The target is a bacterial globin.

Target sequence: MFLIDQIDIYSKLGRHKFIELSTCFYDKVYEDTEPSFRGMFPKDKASAIQNQYEFFIQRMGGPDLYSQRKGHPALRDRHARFAITRAHAEKWLHYMREAMAEVGIPEDILPAMDEFFEDVAYFLQNVGDRKNK

Starting minibinder sequence: MSETERIRREAEEMSDEEIIREIVKLMVELEENIKDKKKRRRLYRLIGIYASFITDPDYMELFIREFRKQGLNVKDYQGLLEMIDFSLLNSQ

This is the structural model for those sequences.
């Protein structure tokens, strides 16, 4: 059972705070200068921000805005479109942690959200650790 | 060859139904090992790799069918399914 399922996070944060979080996160991502990292993210920053905060809202007890707007299969690379290494996943997580601090996620909620974002970061990883030669 | 590289090569040859069966198996294992941080990280990575190969736009029906076959309650896995759905939309 996930910690975020034990707390009504959306009721505590509200829609506004989720928008701030995803905006802050994507501001950091879109300023990153590493091509292999930055290139994993779409050109349309506003759409990426909206997709993310609507997903987080829905996942953490808010309205199903993400599911209502979802409709179309995304074009998918057959498993080689983006090499998402452990280092990339950890940078993603680092930016999310910085964003949580900057937007002031309350201390009583922060551990649950941190656990969830760690899960997301490793869900994104698709290249193994140092055993790749 | 790394585990990640091996799984990607296997998934390339799998049908969506086979992929979803493997994902459900990994979801069950993840729930059983939620307290083990190392296994948790590995299982999320494996689920993510398999999910990246799903091509059928009606994959949620395939998940529901697979959960039913195994006697599993879909609602116990809703959060993981939402994460998969989110990742498939963000693949550009």
């Amino acid at each position: 059972m996930f910690l975020i399922d034990q707390i009504d996070i959306y009721s505590k944060l509200g829609r506004h705070k989720f928008i701030e979080l995803s905006t802050c996160f994507y501001d950091k991502v879109y300023e990153d200068t590493e091509p292999s990292f930055r290139g994993m993210f779409p050109k349309d920053k506003a759409s990426a921000i909206q997709n993310q905060y609507e997903f987080f809202i829905q996942r953490m007890g808010g309205p199903d805005l993400y599911s209502q707007r979802k409709g179309h299969p995304a074009l998918r690379d057959r498993h080689a479109r983006f090499a998402i290494t452990r280092a990339h996943a950890e940078k993603w997580l680092h930016y999310m942690r910085e964003a949580m601090a900057e937007v002031g996620i309350p201390e009583d909620i922060l551990p649950a959200m941190d656990e969830f974002f760690e899960d997301v970061a490793y869900f994104l990883q698709n290249v193994g650790d140092r055993k790749n030669k | 060859m790394s585990e990640t590289e091996r799984i990607r090569r296997e998934a390339e040859e799998m049908s969506d139904e086979e992929i979803i069966r493997e994902i459900v198996k990994l979801m069950v294992e993840l729930e059983e090992n939620i307290k083990d941080k190392k296994k948790r990280r590995r299982l999320y990575r494996l689920i993510g790799i398999y999910a990246s190969f799903i091509t059928d736009p009606d994959y949620m029906e395939l998940f529901i069918r697979e959960f039913r076959k195994q006697g599993l309650n879909v609602k116990d896995y809703q959060g993981l399914l939402e994460m998969i759905d989110f990742s498939l939309l963000n693949s550009q």

All structures and outcomes described here are a model's predictions, unverified by measurement.

## Design 1: Ser52

Problem: With alanine in place of the binder's Ser52, is binding worse than in the starting design, our current lead?

Solution: No, it is predicted to be about equivalent. In helix 3, serine grazes target His79, whereas alanine rests against target Arg81. Binder Glu82 gains target Arg59 while binder Phe86 loses target Gln52, so the changes may cancel. The lead stays.

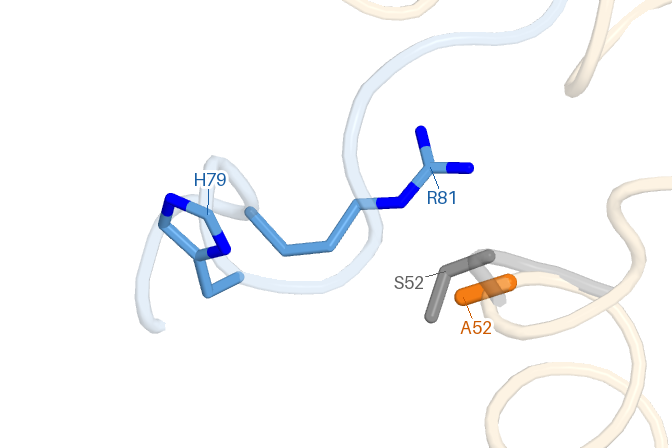
Alanine in place of Ser52 near target His79 and Arg81, with the old side chain gray, the new orange and target residues blue. Dashes in these pictures mark polar contacts in a single prediction; the discussion ignores those that don't recur across predictions.

## Design 2: Thr55

Problem: Lysine in place of Thr55: good idea or bad idea?

Solution: Neither, as predicted binding holds about steady. This loop threonine only brushes target Arg76, and lysine finds no lasting partner, so little seems to be at stake. The lead stays.

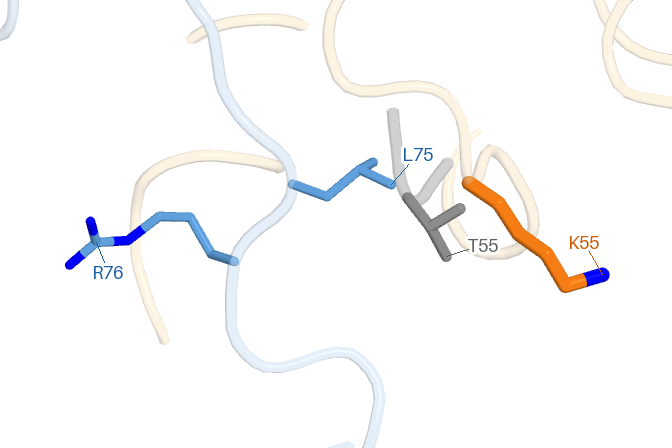
Lysine in place of Thr55, near target Leu75 and Arg76.

## Design 3: Ser52

Problem: Evaluate glycine in place of Ser52: better binder, worse, or equivalent?

Solution: A better binder, by prediction. A faint touch on target His79 gives way to one on target Arg78, which hardly explains the gain. Glycine may let the backbone settle against this target loop in a way serine and alanine cannot. This becomes the current lead.

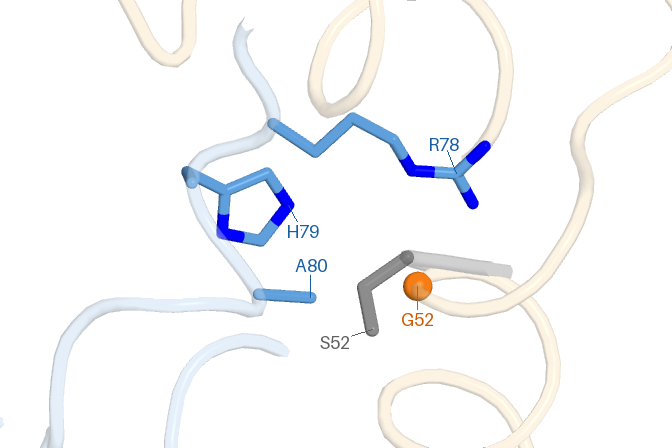
Glycine in place of Ser52, near target Arg78, His79 and Ala80.

## Design 4: Phe86

Problem: Does arginine in place of Phe86 lose or gain affinity relative to the current lead?

Solution: It loses predicted affinity. The helix 5 phenylalanine lies against target Gln52, Phe55 and Tyr66, but arginine keeps only Phe55. The binder shifts, losing contacts with target Phe2, Leu75 and Phe116. A flexible, charged side chain probably fits this partly aromatic site poorly. We keep phenylalanine.

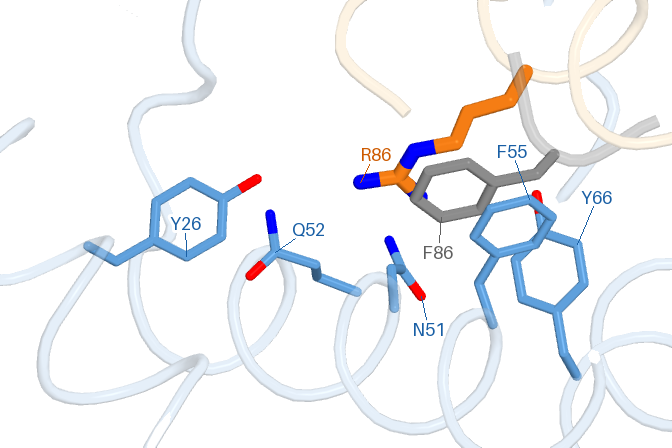
Arginine in place of Phe86, near target Gln52, Phe55 and Tyr66.

## Design 5: Ser91

Problem: Is leucine in place of Ser91 better, worse, or the same for binding?

Solution: Far worse, the model predicts. Serine, in the terminal loop, lightly touches target Arg78, His79 and Phe82. With leucine there is no reliable placement of the binder, so crowding by the larger side chain is only a guess. Serine stays.

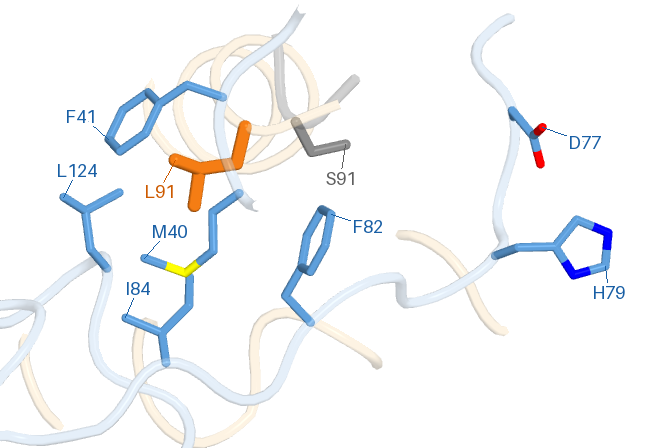
Leucine in place of Ser91, near target His79 and Phe82.

## Design 6: Tyr44

Problem: How does methionine in place of Tyr44 change binding?

Solution: It boosts predicted binding. From helix 3, tyrosine contacts target Phe2, Asp119, Tyr122 and Phe123, and methionine retains all but Phe2. Its flexible, nonpolar chain may fit this surface more comfortably. Elsewhere, binder Thr4 gains a hydrogen bond to the backbone of target Gly128, while contacts with target Gln52 and Gln58 lapse. This becomes the current lead.

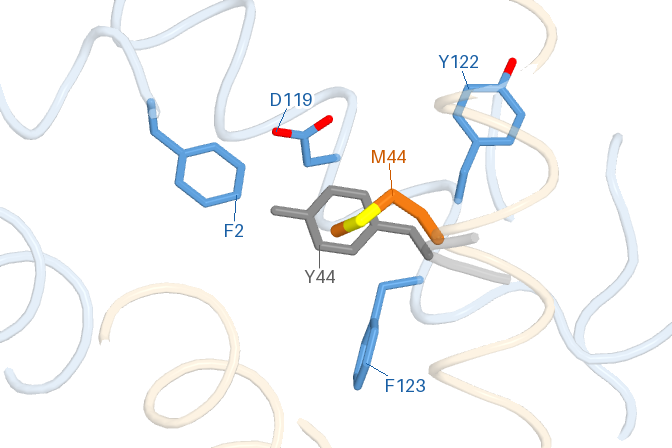
Methionine in place of Tyr44, near target Phe2, Asp119, Tyr122 and Phe123.

## Design 7: Thr4

Problem: With phenylalanine in place of Thr4, is binding worse than in the current lead?

Solution: No, it is predicted to be better. The helix 1 threonine touches target Val127 and hydrogen-bonds to Gly128, yet phenylalanine makes no persistent contact, so the benefit appears indirect. Binder Phe86 gains target Asn51 and Gln52, and binder Ala51 replaces Met44 against target Phe123. A potentially repulsive approach of binder Arg41 to target Arg86 also disappears. This becomes the current lead.

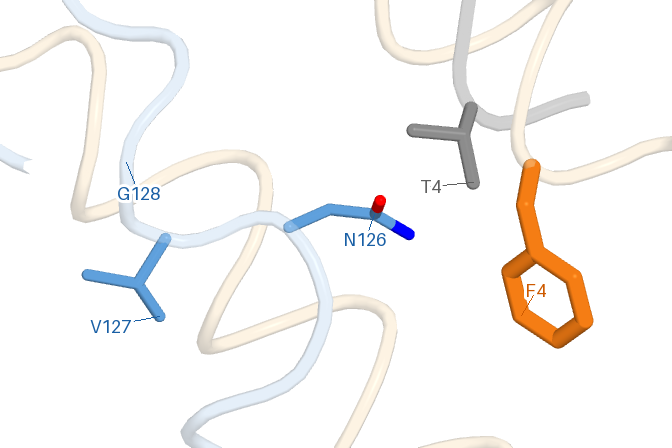
Phenylalanine in place of Thr4, near target Asn126, Val127 and Gly128.

## Design 8: Met27

Problem: Isoleucine in place of Met27: good idea or bad idea?

Solution: Bad idea, as predicted binding drops. Neither residue has a steady target contact from helix 2. Branched isoleucine may disturb the binder's own packing, since binder Met83 trades target Phe116 for Val120. We keep methionine.

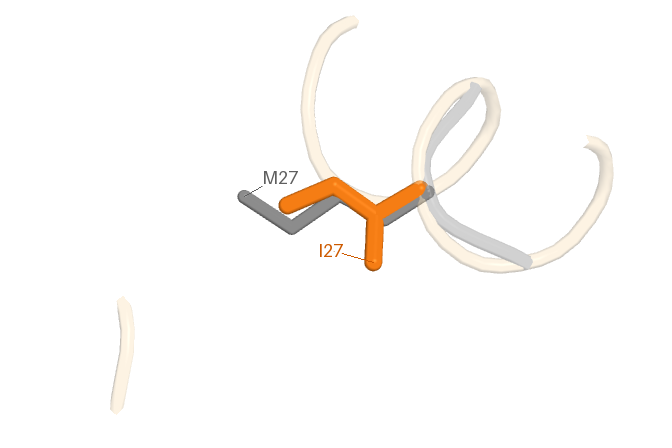
Isoleucine in place of Met27, with no target residue close enough to draw.

## Design 9: Thr55, Asp56 and Met83

Problem: Evaluate tyrosine in place of Thr55, glutamate in place of Asp56 and leucine in place of Met83: better, worse, or equivalent?

Solution: A much worse binder in the prediction, with no dependable docking. In the lead, loop residue Thr55 skims target Arg78, Asp56 has no regular partner, and Met83 in helix 5 meets target Phe116 and Phe123. This design alone cannot assign blame, and the lead stays.

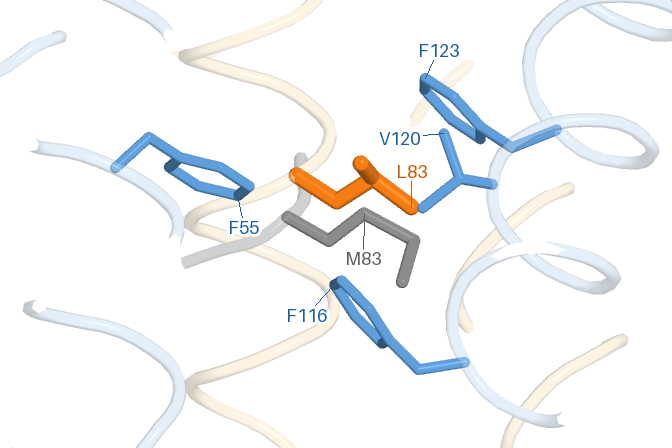
Leucine in place of Met83, near target Phe55, Phe116, Val120 and Phe123.

## Design 10: Phe53, Ile54 and Phe86

Problem: With glutamine in place of both Phe53 and Ile54, and tryptophan in place of Phe86, is affinity lost or gained?

Solution: Much predicted affinity is lost, and the binder's position becomes uncertain. In the lead, Phe53 and Ile54, where helix 3 turns into a loop, make no stable target contact, while Phe86 nestles against target Asn51, Gln52, Phe55 and Tyr66. Tryptophan may be too bulky, or the glutamines may weaken the fold, but we cannot separate these effects. The lead stays.

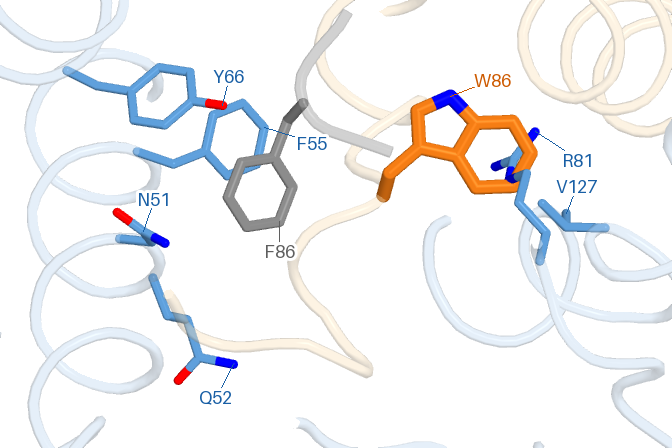
Tryptophan in place of Phe86, laid onto the earlier pose near target Asn51, Gln52, Phe55 and Tyr66.

## Design 11: Ile64, Met83 and Leu89

Problem: Is binding better, worse, or the same with arginine in place of Ile64, leucine in place of Met83 and asparagine in place of Leu89?

Solution: Better, according to the model. Position 64, in helix 4, has no steady target contact before or after. Leu83 keeps target Phe123 and exchanges Phe116 for Phe55 and Val120, a nonpolar patch that plausibly suits leucine. Asn89, in helix 5, keeps target Pro73 but releases Tyr66 and Lys70. Binder Met44 also regains target Phe123. The credit belongs to the set, which becomes the current lead.

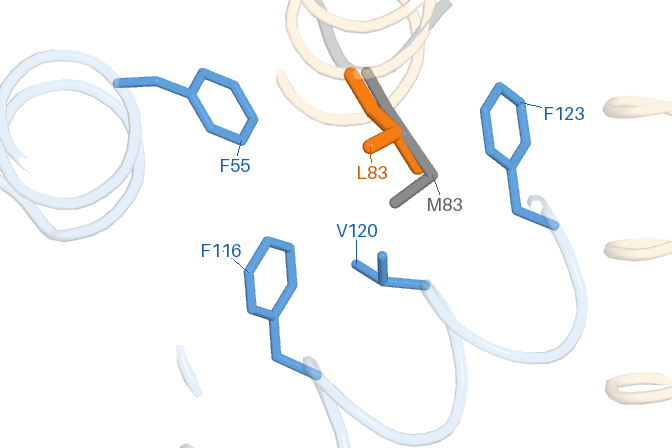
Leucine in place of Met83, beside target Phe55, Phe116, Val120 and Phe123.

## Design 12: Met44

Problem: How does glutamate in place of Met44 change binding?

Solution: It sharply erodes predicted binding. Glutamate loses methionine's contacts with target Tyr122 and Phe123 and puts a negative charge beside target Asp119. Repulsion and lost nonpolar packing probably explain why the binder shifts, shedding contacts with target Phe2 and Arg81. A new salt bridge from binder Lys37 to target Glu118 does not compensate. Methionine stays.

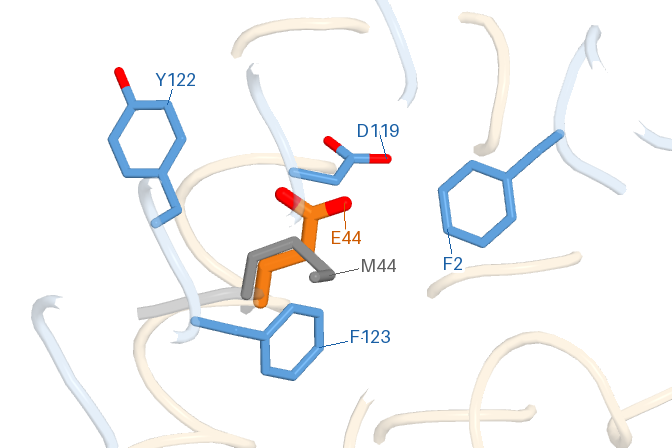
Glutamate in place of Met44, near target Asp119, Tyr122 and Phe123.

## Design 13: Glu12

Problem: With phenylalanine in place of Glu12, is binding worse than in the current lead?

Solution: No, it is predicted to be roughly equivalent. This helix 1 position hydrogen-bonds to target Arg78 through its backbone, which either residue can supply. The ring adds packing against target Arg78 and His79 without clear benefit. The lead stays.

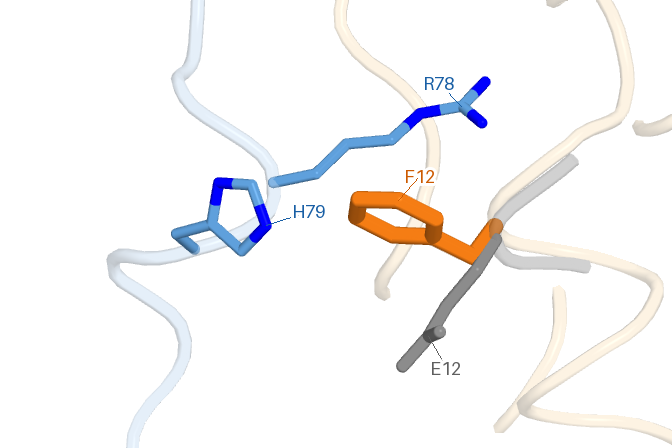
Phenylalanine in place of Glu12, near target Arg78 and His79.

## Design 14: Gln92

Problem: Alanine in place of Gln92: good idea or bad idea?

Solution: Neither, as expected binding changes little. The binder's terminal glutamine grazes target Met40, Phe41 and Pro42. Alanine instead touches target Leu124 and hydrogen-bonds through its backbone to target Trp92, while binder Phe53 loses packing against target Arg78. The tail seems able to move at little cost or gain. The lead stays.

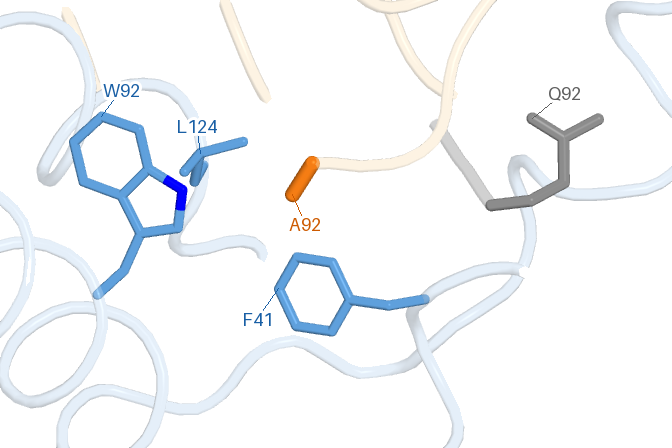
Alanine in place of Gln92, with the old binder laid onto the new pose near target Phe41, Trp92 and Leu124.

## Design 15: Arg40, Arg41 and Asp56

Problem: Evaluate leucine in place of Arg40, methionine in place of Arg41 and asparagine in place of Asp56: better, worse, or equivalent?

Solution: A far worse predicted binder, with no trustworthy docked position. In the lead's helix 3, Arg40 forms salt bridges with target Glu115 and Asp119, and Arg41 pairs with target Glu118. Asp56 merely brushes target Leu75. Removing positive charges from this acidic face is the likeliest cause, though no substitution is isolated. The lead stays.

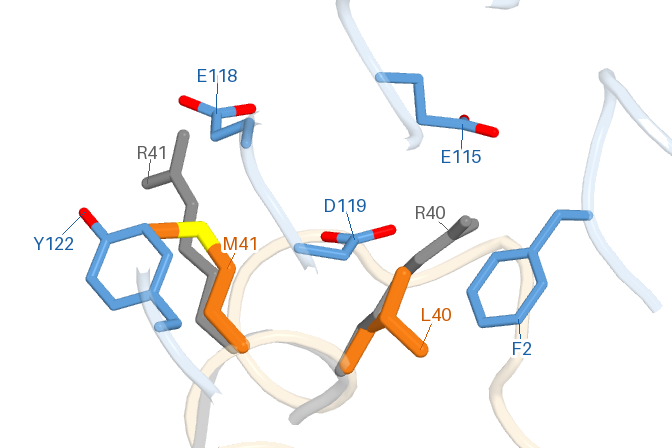
Leucine in place of Arg40 and methionine in place of Arg41, near target Glu115, Glu118 and Asp119.

## Design 16: Met44

Problem: Does isoleucine in place of Met44 lose or gain affinity?

Solution: It loses affinity in the model. Both residues contact target Asp119, Tyr122 and Phe123, so the contacts leave this unexplained. Alongside the tyrosine and glutamate results, it suggests a preference for a side chain that is slender and flexible as well as nonpolar. We keep methionine.

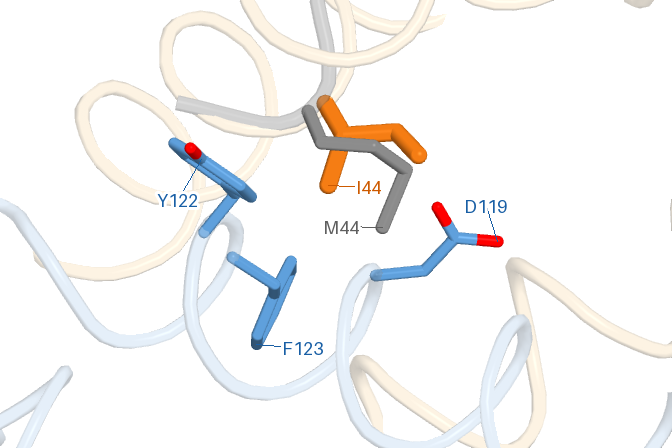
Isoleucine in place of Met44, near target Asp119, Tyr122 and Phe123.

## Design 17: Thr55

Problem: Is tyrosine in place of Thr55 better, worse, or the same for binding?

Solution: Far worse, by prediction. Tyrosine keeps threonine's contact with target Arg78 and adds Leu75, and further contacts appear with target Met1 and Gly128. None of this explains the drop. Since flexible lysine was tolerated earlier, the rigid ring may strain the loop, and it may also have hurt design 9. Threonine stays.

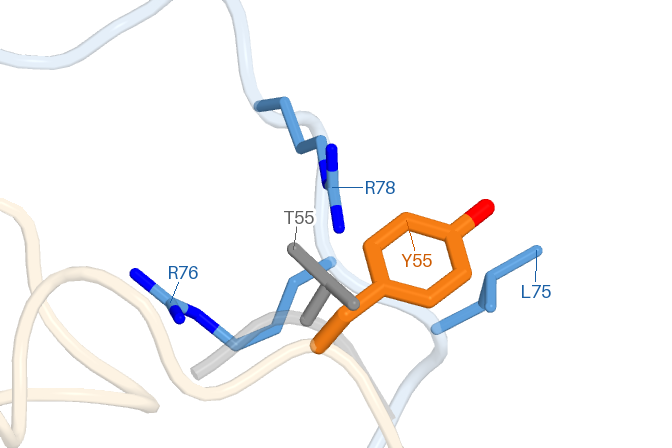
Tyrosine in place of Thr55, near target Leu75, Arg76 and Arg78.

## Design 18: Asp58

Problem: How does glycine in place of Asp58 change binding?

Solution: It leaves predicted binding about as is. This loop position loses its hydrogen bond to target His72, and nearby binder residues lose contacts with target Pro73, Arg78 and Arg81. Binder Asp85 gains target Lys70. The His72 bond thus appears dispensable, and the lead stays.

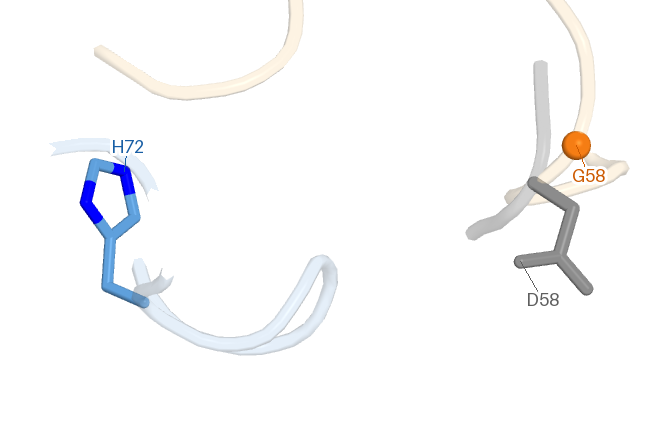
Glycine in place of Asp58, near target His72.

## What this target wants

The best overall is design 11, carrying Phe4, Met44, Gly52, Arg64, Leu83 and Asn89. It is predicted to bind far better than the start, with a confidently modelled interface.

Final sequence: MSEFERIRREAEEMSDEEIIREIVKLMVELEENIKDKKKRRRLMRLIGIYAGFITDPDYMELFRREFRKQGLNVKDYQGLLELIDFSLNNSQ

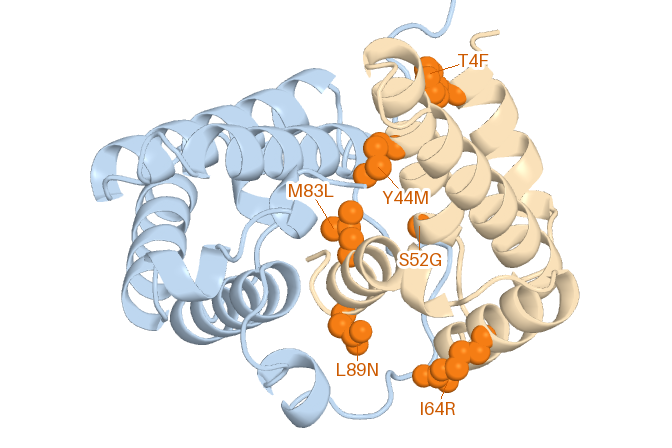
The final complex, with the target pale blue, the binder pale orange and side chains differing from the start as orange spheres.

The predictions favor an interface carried by binder helices 3 and 5. Nonpolar side chains at binder positions 44, 47, 51, 83 and 84 surround target Phe123, with methionine the best tried at 44. Binder Arg40 and Arg41 complement the acidic target Glu115, Glu118 and Asp119, while binder Phe86 suits the site at target Phe55 and Tyr66. Glycine is favored at binder position 52, where it and the next residues offer backbone hydrogen bonds to target Arg81, Arg78 and Arg76.

In the binder, the predictions argue against negative charge at 44, isoleucine at 27 or 44, arginine at 86, tyrosine at 55, leucine at 91 and, less certainly, removing the arginines at 40 and 41. Positions 12, 58 and 92 tolerate the substitutions tried, and extra contacts alone do not ensure better predicted binding.